Reshaping a minibinder for 3-deoxy-manno-octulosonate cytidylyltransferase

The starting design is a 93-residue minibinder that rests two helices and a loop against its target, 3-deoxy-manno-octulosonate cytidylyltransferase from Pseudomonadota.

Target sequence: MTAALVIIPARLAATRLPRKPLADIGGKPMIVRVLDQARNADIGPVTVACDNQDVADAVRDHGGNAVMTDPDHASGSDRIQEAAERVDPDGKFDYILNVQGDVPLIEPEAIRAAFAPLSIAEVSIGTIMTELRDLEFRDNPNFVKAVTTPNGQGHHRALYFTRATAPHGDGPLFHHIGIYAYRRGALAKFVQMPPSPLEMREKLEQLRALEAGMRIDVSIIDSAPMDVNTPEDLERARAAYQTS

Starting binder: EEISEEERAEIYAARMEALEALKSDASLEVLEAALRRATRHRRRLMERAARSGYVIGSGEYNEEGDYDLDFVEAFYRLLKRRIKKVRRALAER

Computed backbone of the complex, before any changes:
């Protein structure tokens, strides 16, 4: 597998936690913590795609690469496509990863796992899921369920994603984690397509890809990374970095 | 500020018109009509977002996002891009 370009979109405004990318975690901004973890995946160079100069400055002050993108992008996917065009205008990277800027405890192995399904030529998009073992969350629509089938090559082919409890019946449920690896051309096609009906109904961006017939394969990881969306989440992340 | 059921239905219809136009080889006339409709709704939704402090795209598909605005913005941008491409192609004939 060739090297990939890892892009971390960072929007300064967040409804639940103002200036979220810049929130301090153990002496570094949260976005810098994510950058460090993405670098440790060792799959290629990492760029933060910013909508605000304060974020770009913070990244650069910590030795990272940042690129300014249109603050009015409607989605993170649009932002990472713009960043890829600015950073790699000649298309030297065949793979683009979207690693969310709010997962400061993401393990490098999870990032590599999102990339792994792209070793299969027919796969347009790689992503990750983990078994949802806590029964109190099985019906929670914020835990997105991946409905998948084994692909015979060590991963799973996604058949659907939903906020409902699915599949029905006995068996494990899998929690989809929104970290994606794209073939370069697949990302370009994805952002050029309009939001699709099921995407809009479910509020799940990846359904646009499935509705267009793009193949998404999914790797299983051991546990979901904690995302930081609230002040309470931020305190938990701070505590985790103190003990490490 | 609430969006009435009637206004939400109009926004949905505008999005479906835009979707149909973008998925087809729609004429410049059809694309421009869809853009005008999307632009009207976009303008109204942005004014409401400004009053409430919502930043476009900040919901990131979570339950607190303003998806009437965010989806209209996505269609608006795509329609503008397609119209530019079609106009360029017509000018080259």
């Amino acid at each position: 597998m060739t090297a990939a370009l890892v892009i971390i979109p960072a929007r300064l405004a967040a409804t639940r936690l103002p200036r979220k990318p810049l929130a301090d975690i153990g002496g570094k901004p949260m976005i810098v913590r994510v950058l460090d973890q993405a670098r440790n995946a060792d799959i290629g160079p990492v760029t933060v795609a910013c909508d605000n100069q304060d974020v770009a400055d913070a990244v650069r002050d910590h030795g990272g690469n940042a690129v300014m993108t249109d603050p009015d992008h409607a989605s993170g996917s649009d932002r990472i496509q713009e960043a890829a065009e600015r950073v790699d205008p000649d298309g030297k990277f065949d793979y683009i990863l979207n690693v969310q800027g709010d997962v400061p405890l993401i393990e490098p192995e999870a990032i590599r796992a999102a990339f792994a399904p792209l070793s299969i030529a027919e796969v347009s998009i790689g992503t990750i899921m983990t078994e949802l073992r806590d029964l109190e969350f099985r019906d929670n629509p914020n835990f997105v369920k991946a409905v998948t089938t084994p692909n015979g090559q060590g991963h799973h082919r996604a058949l659907y994603f939903t906020r409902a409890t699915a599949p029905h019946g006995d068996g494990p449920l899998f929690h989809h984690i929104g970290i994606y690896a794209y073939r370069r051309g697949a990302l370009a096609k994805f952002v050029q397509m309009p939001p699709s009906p099921l995407e809009m109904r479910e509020k799940l961006e990846q359904l646009r890809a499935l509705e267009a017939g793009m193949r998404i394969d999914v790797s299983i990881i051991d546990s979901a990374p904690m995302d930081v969306n609230t002040p309470e989440d931020l305190e938990r992340a701070r505590a985790a970095y103190q003990t490490s | 500020e609430e969006i009435s059921e009637e206004e939400r239905a109009e926004i949905y219809a505008a999005r479906m018109e835009a979707l149909e136009a973008l998925k087809s080889d729609a004429s410049l006339e059809v694309l421009e009509a869809a853009l005008r409709r999307a632009t009207r709704h976009r303008r109204r939704l942005m004014e409401r977002a400004a009053r409430s402090g919502y930043v476009i795209g900040s919901g990131e598909y979570n339950e607190e996002g303003d998806y009437d605005l965010d989806f209209v913005e996505a269609f608006y941008r795509l329609l503008k891009r397609r119209i530019k491409k079609v106009r360029r192609a017509l000018a080259e004939r």

Binder helices 1 and 3 cover target P194, P195, P197 and M200, mostly with nonpolar side chains. Helix 3 also forms salt bridges with target R16 and D70, while the loop preceding it reaches target R11 and A13. All structures and binding effects here come from computation rather than measurement.

Each design makes replacements in the parent sequence, meaning the best binder so far, and is judged against it.

Design 1. Problem: Is the G57F+N62R variant's predicted binding stronger or weaker? Solution: Weaker. In the binder's loop, G57 grazes target R11, H73 and A74, whereas F57 grazes only R11. Position 62 loses its faint contact with target R16, and the binder shifts. The loop may need glycine's flexibility, though neither replacement is tested alone.

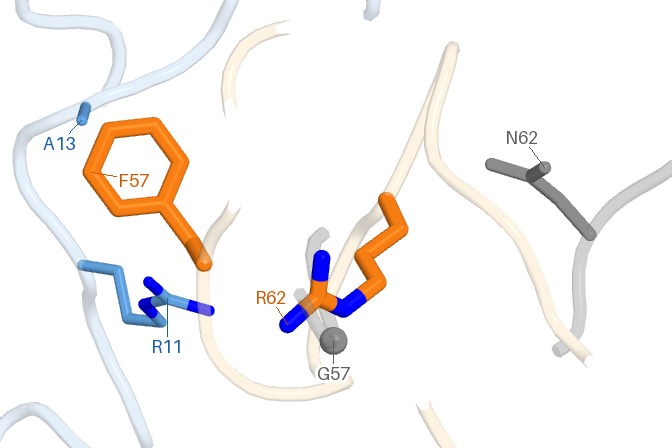
G57F+N62R near target R11 and A13, with the old binder overlaid on the new pose, old side chains gray, new ones orange and target residues blue. Throughout, dashed lines are the polar contacts of just the one model drawn; a bond that most other predictions lack is treated as absent in the text.

Design 2. Problem: Would ordering Y61M+E64D+F71V give me a better binder? Solution: No, a worse one is predicted. Loop residue Y61 hydrogen-bonds to target R163 and E199 and lies against K203, L204 and E205; methionine keeps none of this. On helix 3, the shorter D64 loses the salt bridge to target R16, while V71 still meets target P195 and M200. The combined losses probably explain the decline.

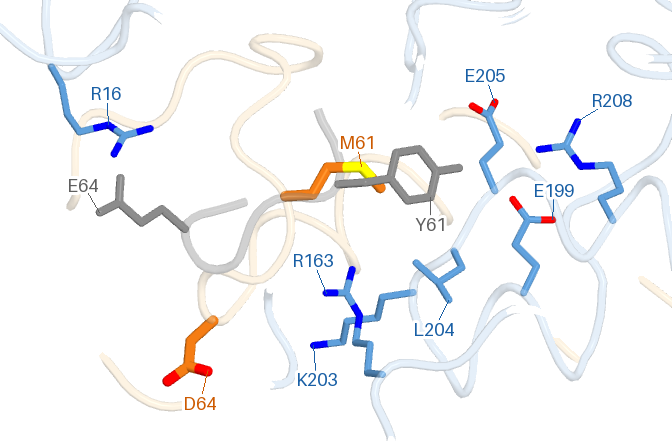
Y61M+E64D with target R16, R163, E199 and K203.

Design 3. Problem: What does R15K+E60D do to predicted affinity? Solution: Raises it, and this becomes the parent sequence. On helix 1, K15 rests against target M200 as arginine did. Loop residue E60 sits near the similarly negative target D102, whereas the shorter D60 has no lasting contact. Relief of that repulsion may help, although the replacements are not separated.

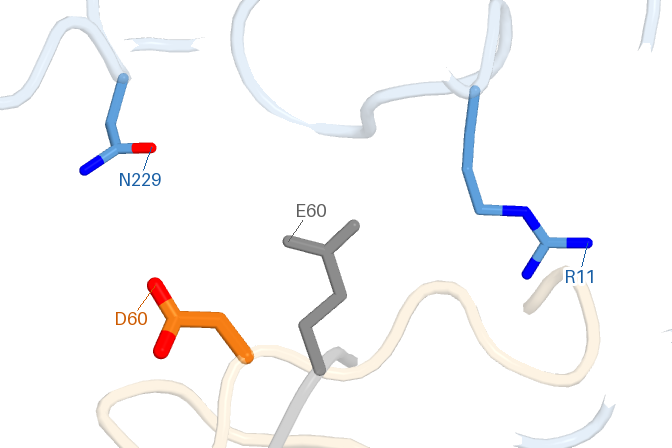
E60D with target R11 and N229.

Design 4. Problem: With K23A+N62Y+D70F, is binding tightened or loosened? Solution: Loosened, going by the prediction. On helix 1, A23 gives up a light touch on target P194. Loop position 62, previously free, hydrogen-bonds to the backbone of target K203, L204 and E205, and F70 on helix 3 settles against target A74 and S75. However, the binder moves, breaking links from its I56, E73 and R77 to target R11, A74 and D70, respectively. The new contacts apparently cost more than they return.

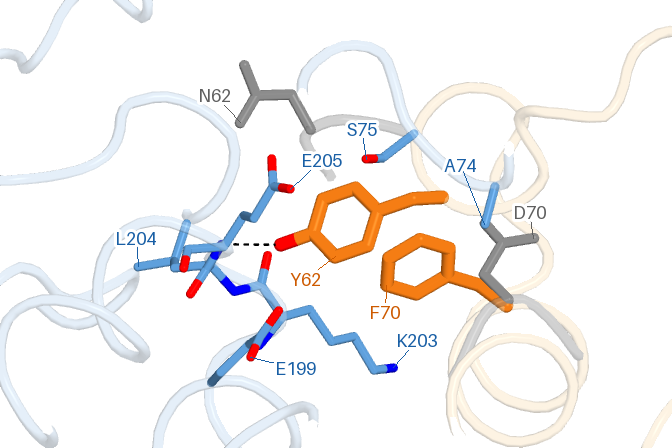
N62Y+D70F near target A74, S75 and K203 through E205, with the old binder overlaid on the new pose.

Design 5. Problem: Does I56P+A74S make this binder stickier? Solution: No, it is predicted to be far less sticky. In the parent sequence, the loop backbone at I56 hydrogen-bonds to target R11, and binder A74 on helix 3 touches target P195. Proline restricts the backbone and serine adds polarity at a nonpolar contact. Either could hurt, but the variant cannot be placed reliably enough to tell.

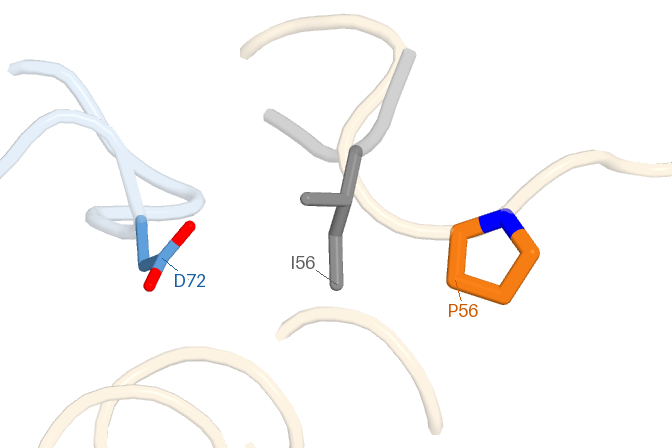
I56P beside target D72.

Design 6. Problem: Pick the word for K23E+E73T+L78Q's predicted binding: stronger or weaker? Solution: Stronger, so all three replacements carry forward. Binder E23 still grazes target P194, and T73 still meets target A74. On helix 3, L78 merely leans on target Q192 and P194; glutamine keeps the P194 contact and hydrogen-bonds to the backbone of target V191, Q192 and M193. Its amide plausibly suits that exposed backbone, but the credit may be shared: binder D60 now engages target T15 and R16, and binder E64 pairs with target K203.

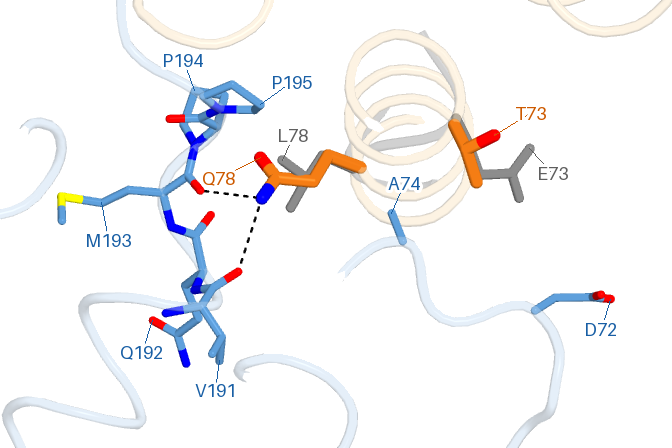
E73T+L78Q with target A74 and V191 through P195.

Design 7. Problem: Would ordering S58Q+F71M improve on my current binder? Solution: No, an equivalent binder is predicted, and the parent sequence stays. Loop position 58 goes from glancing contacts to a hydrogen bond with target T15. M71 retains phenylalanine's contacts with target P195 and M200, suggesting that another large nonpolar residue can serve. Other gains and losses, including loss of binder E64's salt bridge, seem to balance.

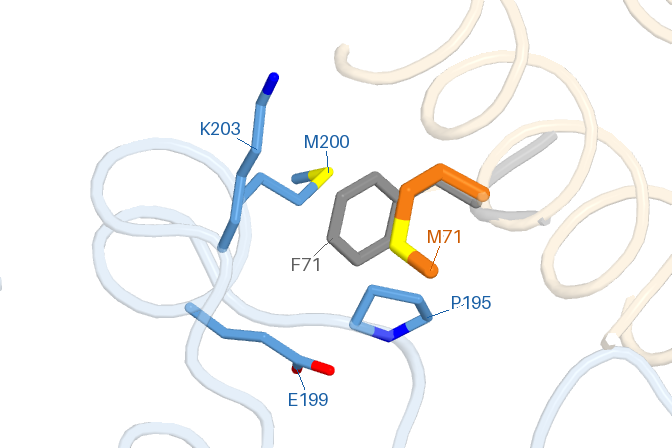
F71M with target P195, E199, M200 and K203.

Design 8. Problem: What does G53T+Y54S+D60Q do to affinity? Solution: Lowers it sharply, as modelled. Among these loop replacements, T53 loses glycine's backbone hydrogen bond to target T15, and position 54 remains marginal. Neutral Q60 gives up aspartate's hydrogen bonds to target T15 and R16 and its salt bridge with R16. The binder shifts, perhaps because this anchor is released.

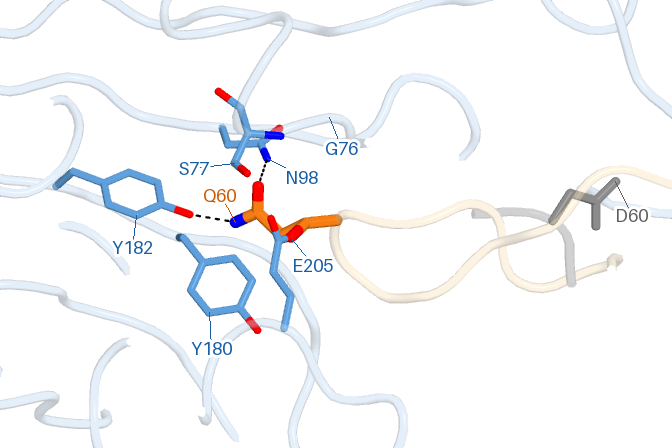
D60Q with target G76, S77, N98, Y180, Y182 and E205, the old binder overlaid on the new pose.

Design 9. Problem: With S52T, is predicted binding tightened or loosened? Solution: Seemingly neither, and the replacement is not kept. S52 on helix 2 only brushes target T15, and threonine makes no persistent contact, so little appears to depend on that touch.

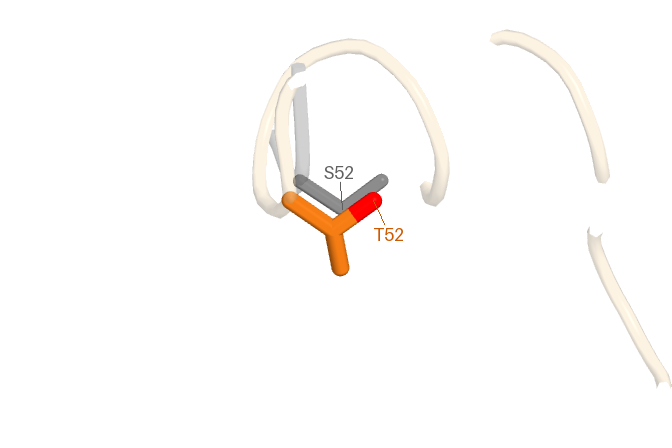
S52T, with no target residue near enough to draw.

Design 10. Problem: Does F71K make the binder stickier? Solution: No, less sticky in the prediction. Phenylalanine covers target P195, E199 and M200. Lysine keeps P195 and forms a salt bridge with E199, but leaves M200 and approaches positive target R208. Binder E64 also loses its salt bridge. Nonpolar coverage seems worth more here than a new charge pair.

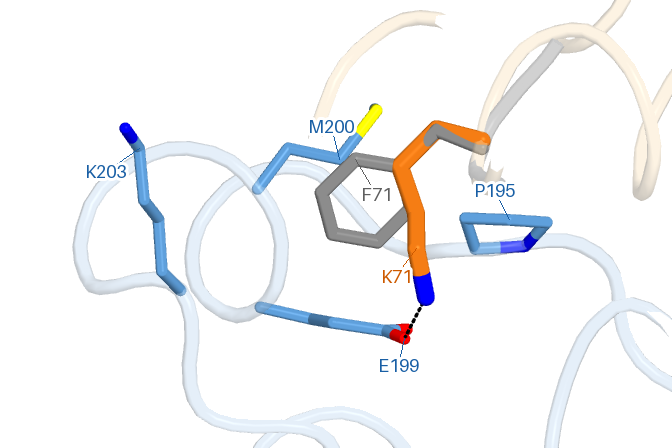
F71K with target P195, E199, M200 and K203.

Design 11. Problem: Is the E64R variant expected to bind more strongly or more weakly? Solution: More weakly. Glutamate pairs with target K203, whereas arginine finds no stable partner, and binder G53 loses its hydrogen bond to target T15. A positive side chain probably suits the lysine's neighbourhood poorly.

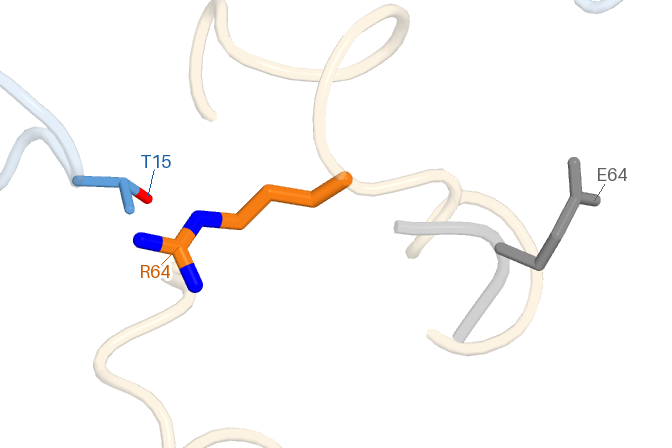
E64R with target T15, the old binder overlaid on the new pose.

Design 12. Problem: Would ordering D70S+A74I+F75D give me a better binder? Solution: No, a far worse one is predicted. On the parent's helix 3, D70 hardly reaches the target, but A74 meets target P195 and F75 covers target P194, P195 and M200. Crowding at 74 or burying a charge at 75 could be responsible, though the variant has no dependable placement to confirm either.

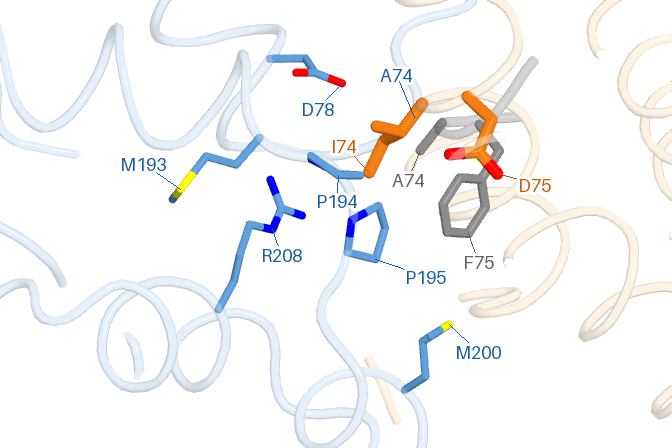
A74I+F75D with target P194, P195 and M200.

Design 13. Problem: What does Y67L do to computed affinity? Solution: Lowers it. Both side chains reach target K203 from helix 3, but with leucine, binder E64 loses its bridge to that lysine and binder D60 its hydrogen bond to target T15. New contacts from binder Y61 apparently fail to compensate. Design 7 tolerates those same losses, so the contacts leave this result partly unexplained.

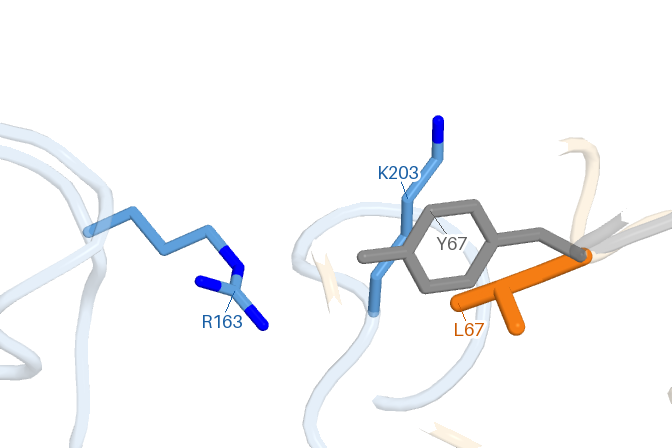
Y67L with target R163 and K203.

Design 14. Problem: With L22D+E64L+R77G, is binding tightened or loosened? Solution: Greatly loosened, by the look of the prediction. In the parent sequence, L22 on helix 1 touches target P194, while E64 and R77 pair with target K203 and D70. The variant's position is too uncertain to read contacts, but it puts charge at a nonpolar site, removes two bridging charges and may destabilize helix 3 with glycine.

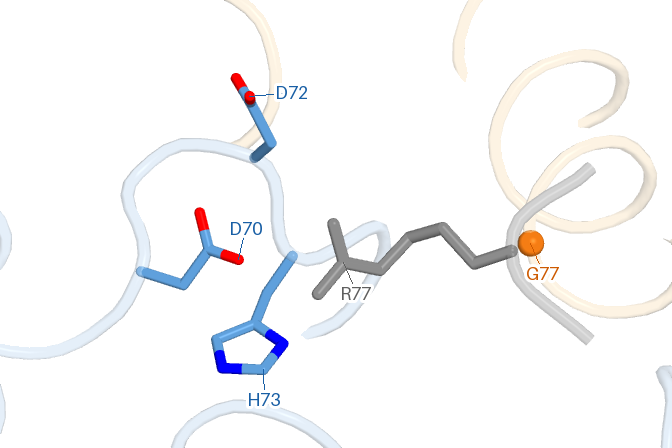
R77G with target D70, D72 and H73, the variant overlaid on the earlier pose.

Design 15. Problem: Does I56Y make the binder stickier? Solution: No, it is expected to be less sticky. Position 56 trades its backbone hydrogen bond with target R11 for a bond to the backbone of target D72. Binder V55 replaces G53 in bonding to target T15, while binder E64 and T73 lose contacts. The bulky ring may disturb how the loop sits.

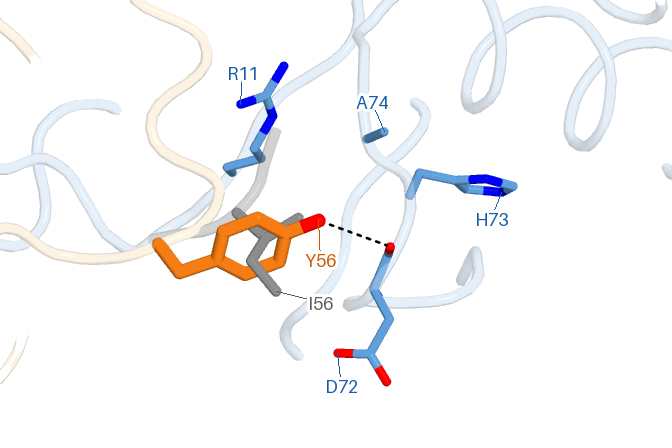
I56Y with target R11, D72, H73 and A74.

Design 16. Problem: Pick the word for D68E's predicted binding: stronger or weaker? Solution: Stronger, making this the parent sequence. Neither side chain at this helix 3 position consistently touches the target, and binder R77 loses a hydrogen bond to target D72. The contacts do not explain the gain; glutamate's greater preference for helices is one possibility.

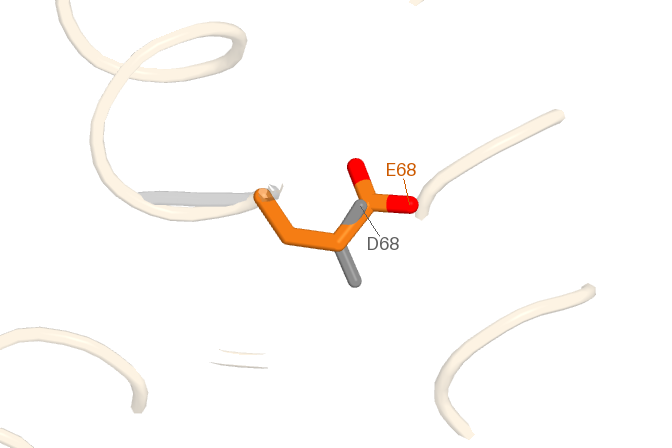
D68E, with no target residue near enough to draw.

Design 17. Problem: Would ordering L19F+I56W+T73V give me a better binder? Solution: No, a much worse one is expected. On helix 1, F19 adds target P195 and S196 to leucine's contacts, and V73 keeps threonine's contact with target A74. W56 lies along target D72, H73 and A74 but loses the backbone bond to target R11. This echoes I56Y, although the other replacements may contribute.

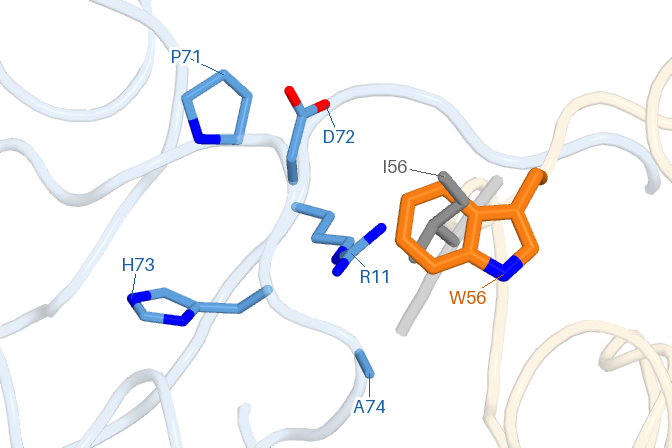
I56W with target R11 and P71 through A74.

The best design overall is design 16, which carries R15K+K23E+E60D+D68E+E73T+L78Q. It is predicted to bind far better than the start, with a confidently modelled interface.

Final binder: EEISEEERAEIYAAKMEALEALESDASLEVLEAALRRATRHRRRLMERAARSGYVIGSGDYNEEGDYELDFVTAFYRQLKRRIKKVRRALAER

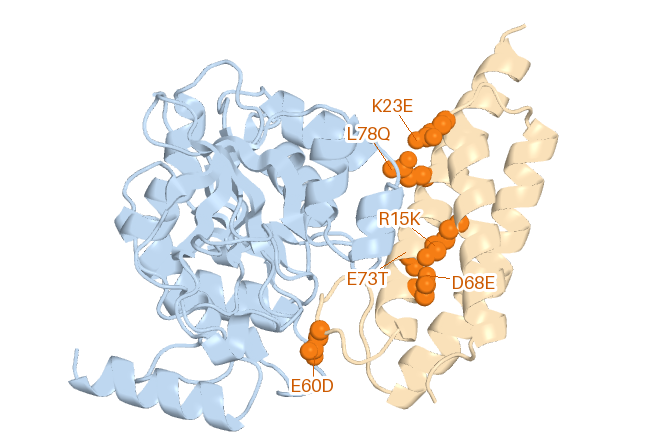
The whole final complex, with the target pale blue, the binder pale orange and side chains that differ from the start as orange spheres.

The predictions favor nonpolar cover over target P194, P195, P197 and M200, supplied by binder M16, L19, L22, F71, A74 and F75. Position 71 appears to need a large hydrophobic side chain. Beside this patch, binder Q78 offers an amide to the target backbone, although its benefit is seen only alongside other replacements.

Around that core, the favored designs match charges: binder D60, E64 and R77 face target R16, K203 and D70, respectively. They keep binder Y67 against target K203, glutamate at binder position 68, and loop residues G53 and I56, whose backbones hold target T15 and R11.

The predictions argue against charge in the nonpolar core, arginine at binder position 64, leucine at 67, and proline or large aromatic rings at 56. They also discourage adding contacts at the price of unseating the loop.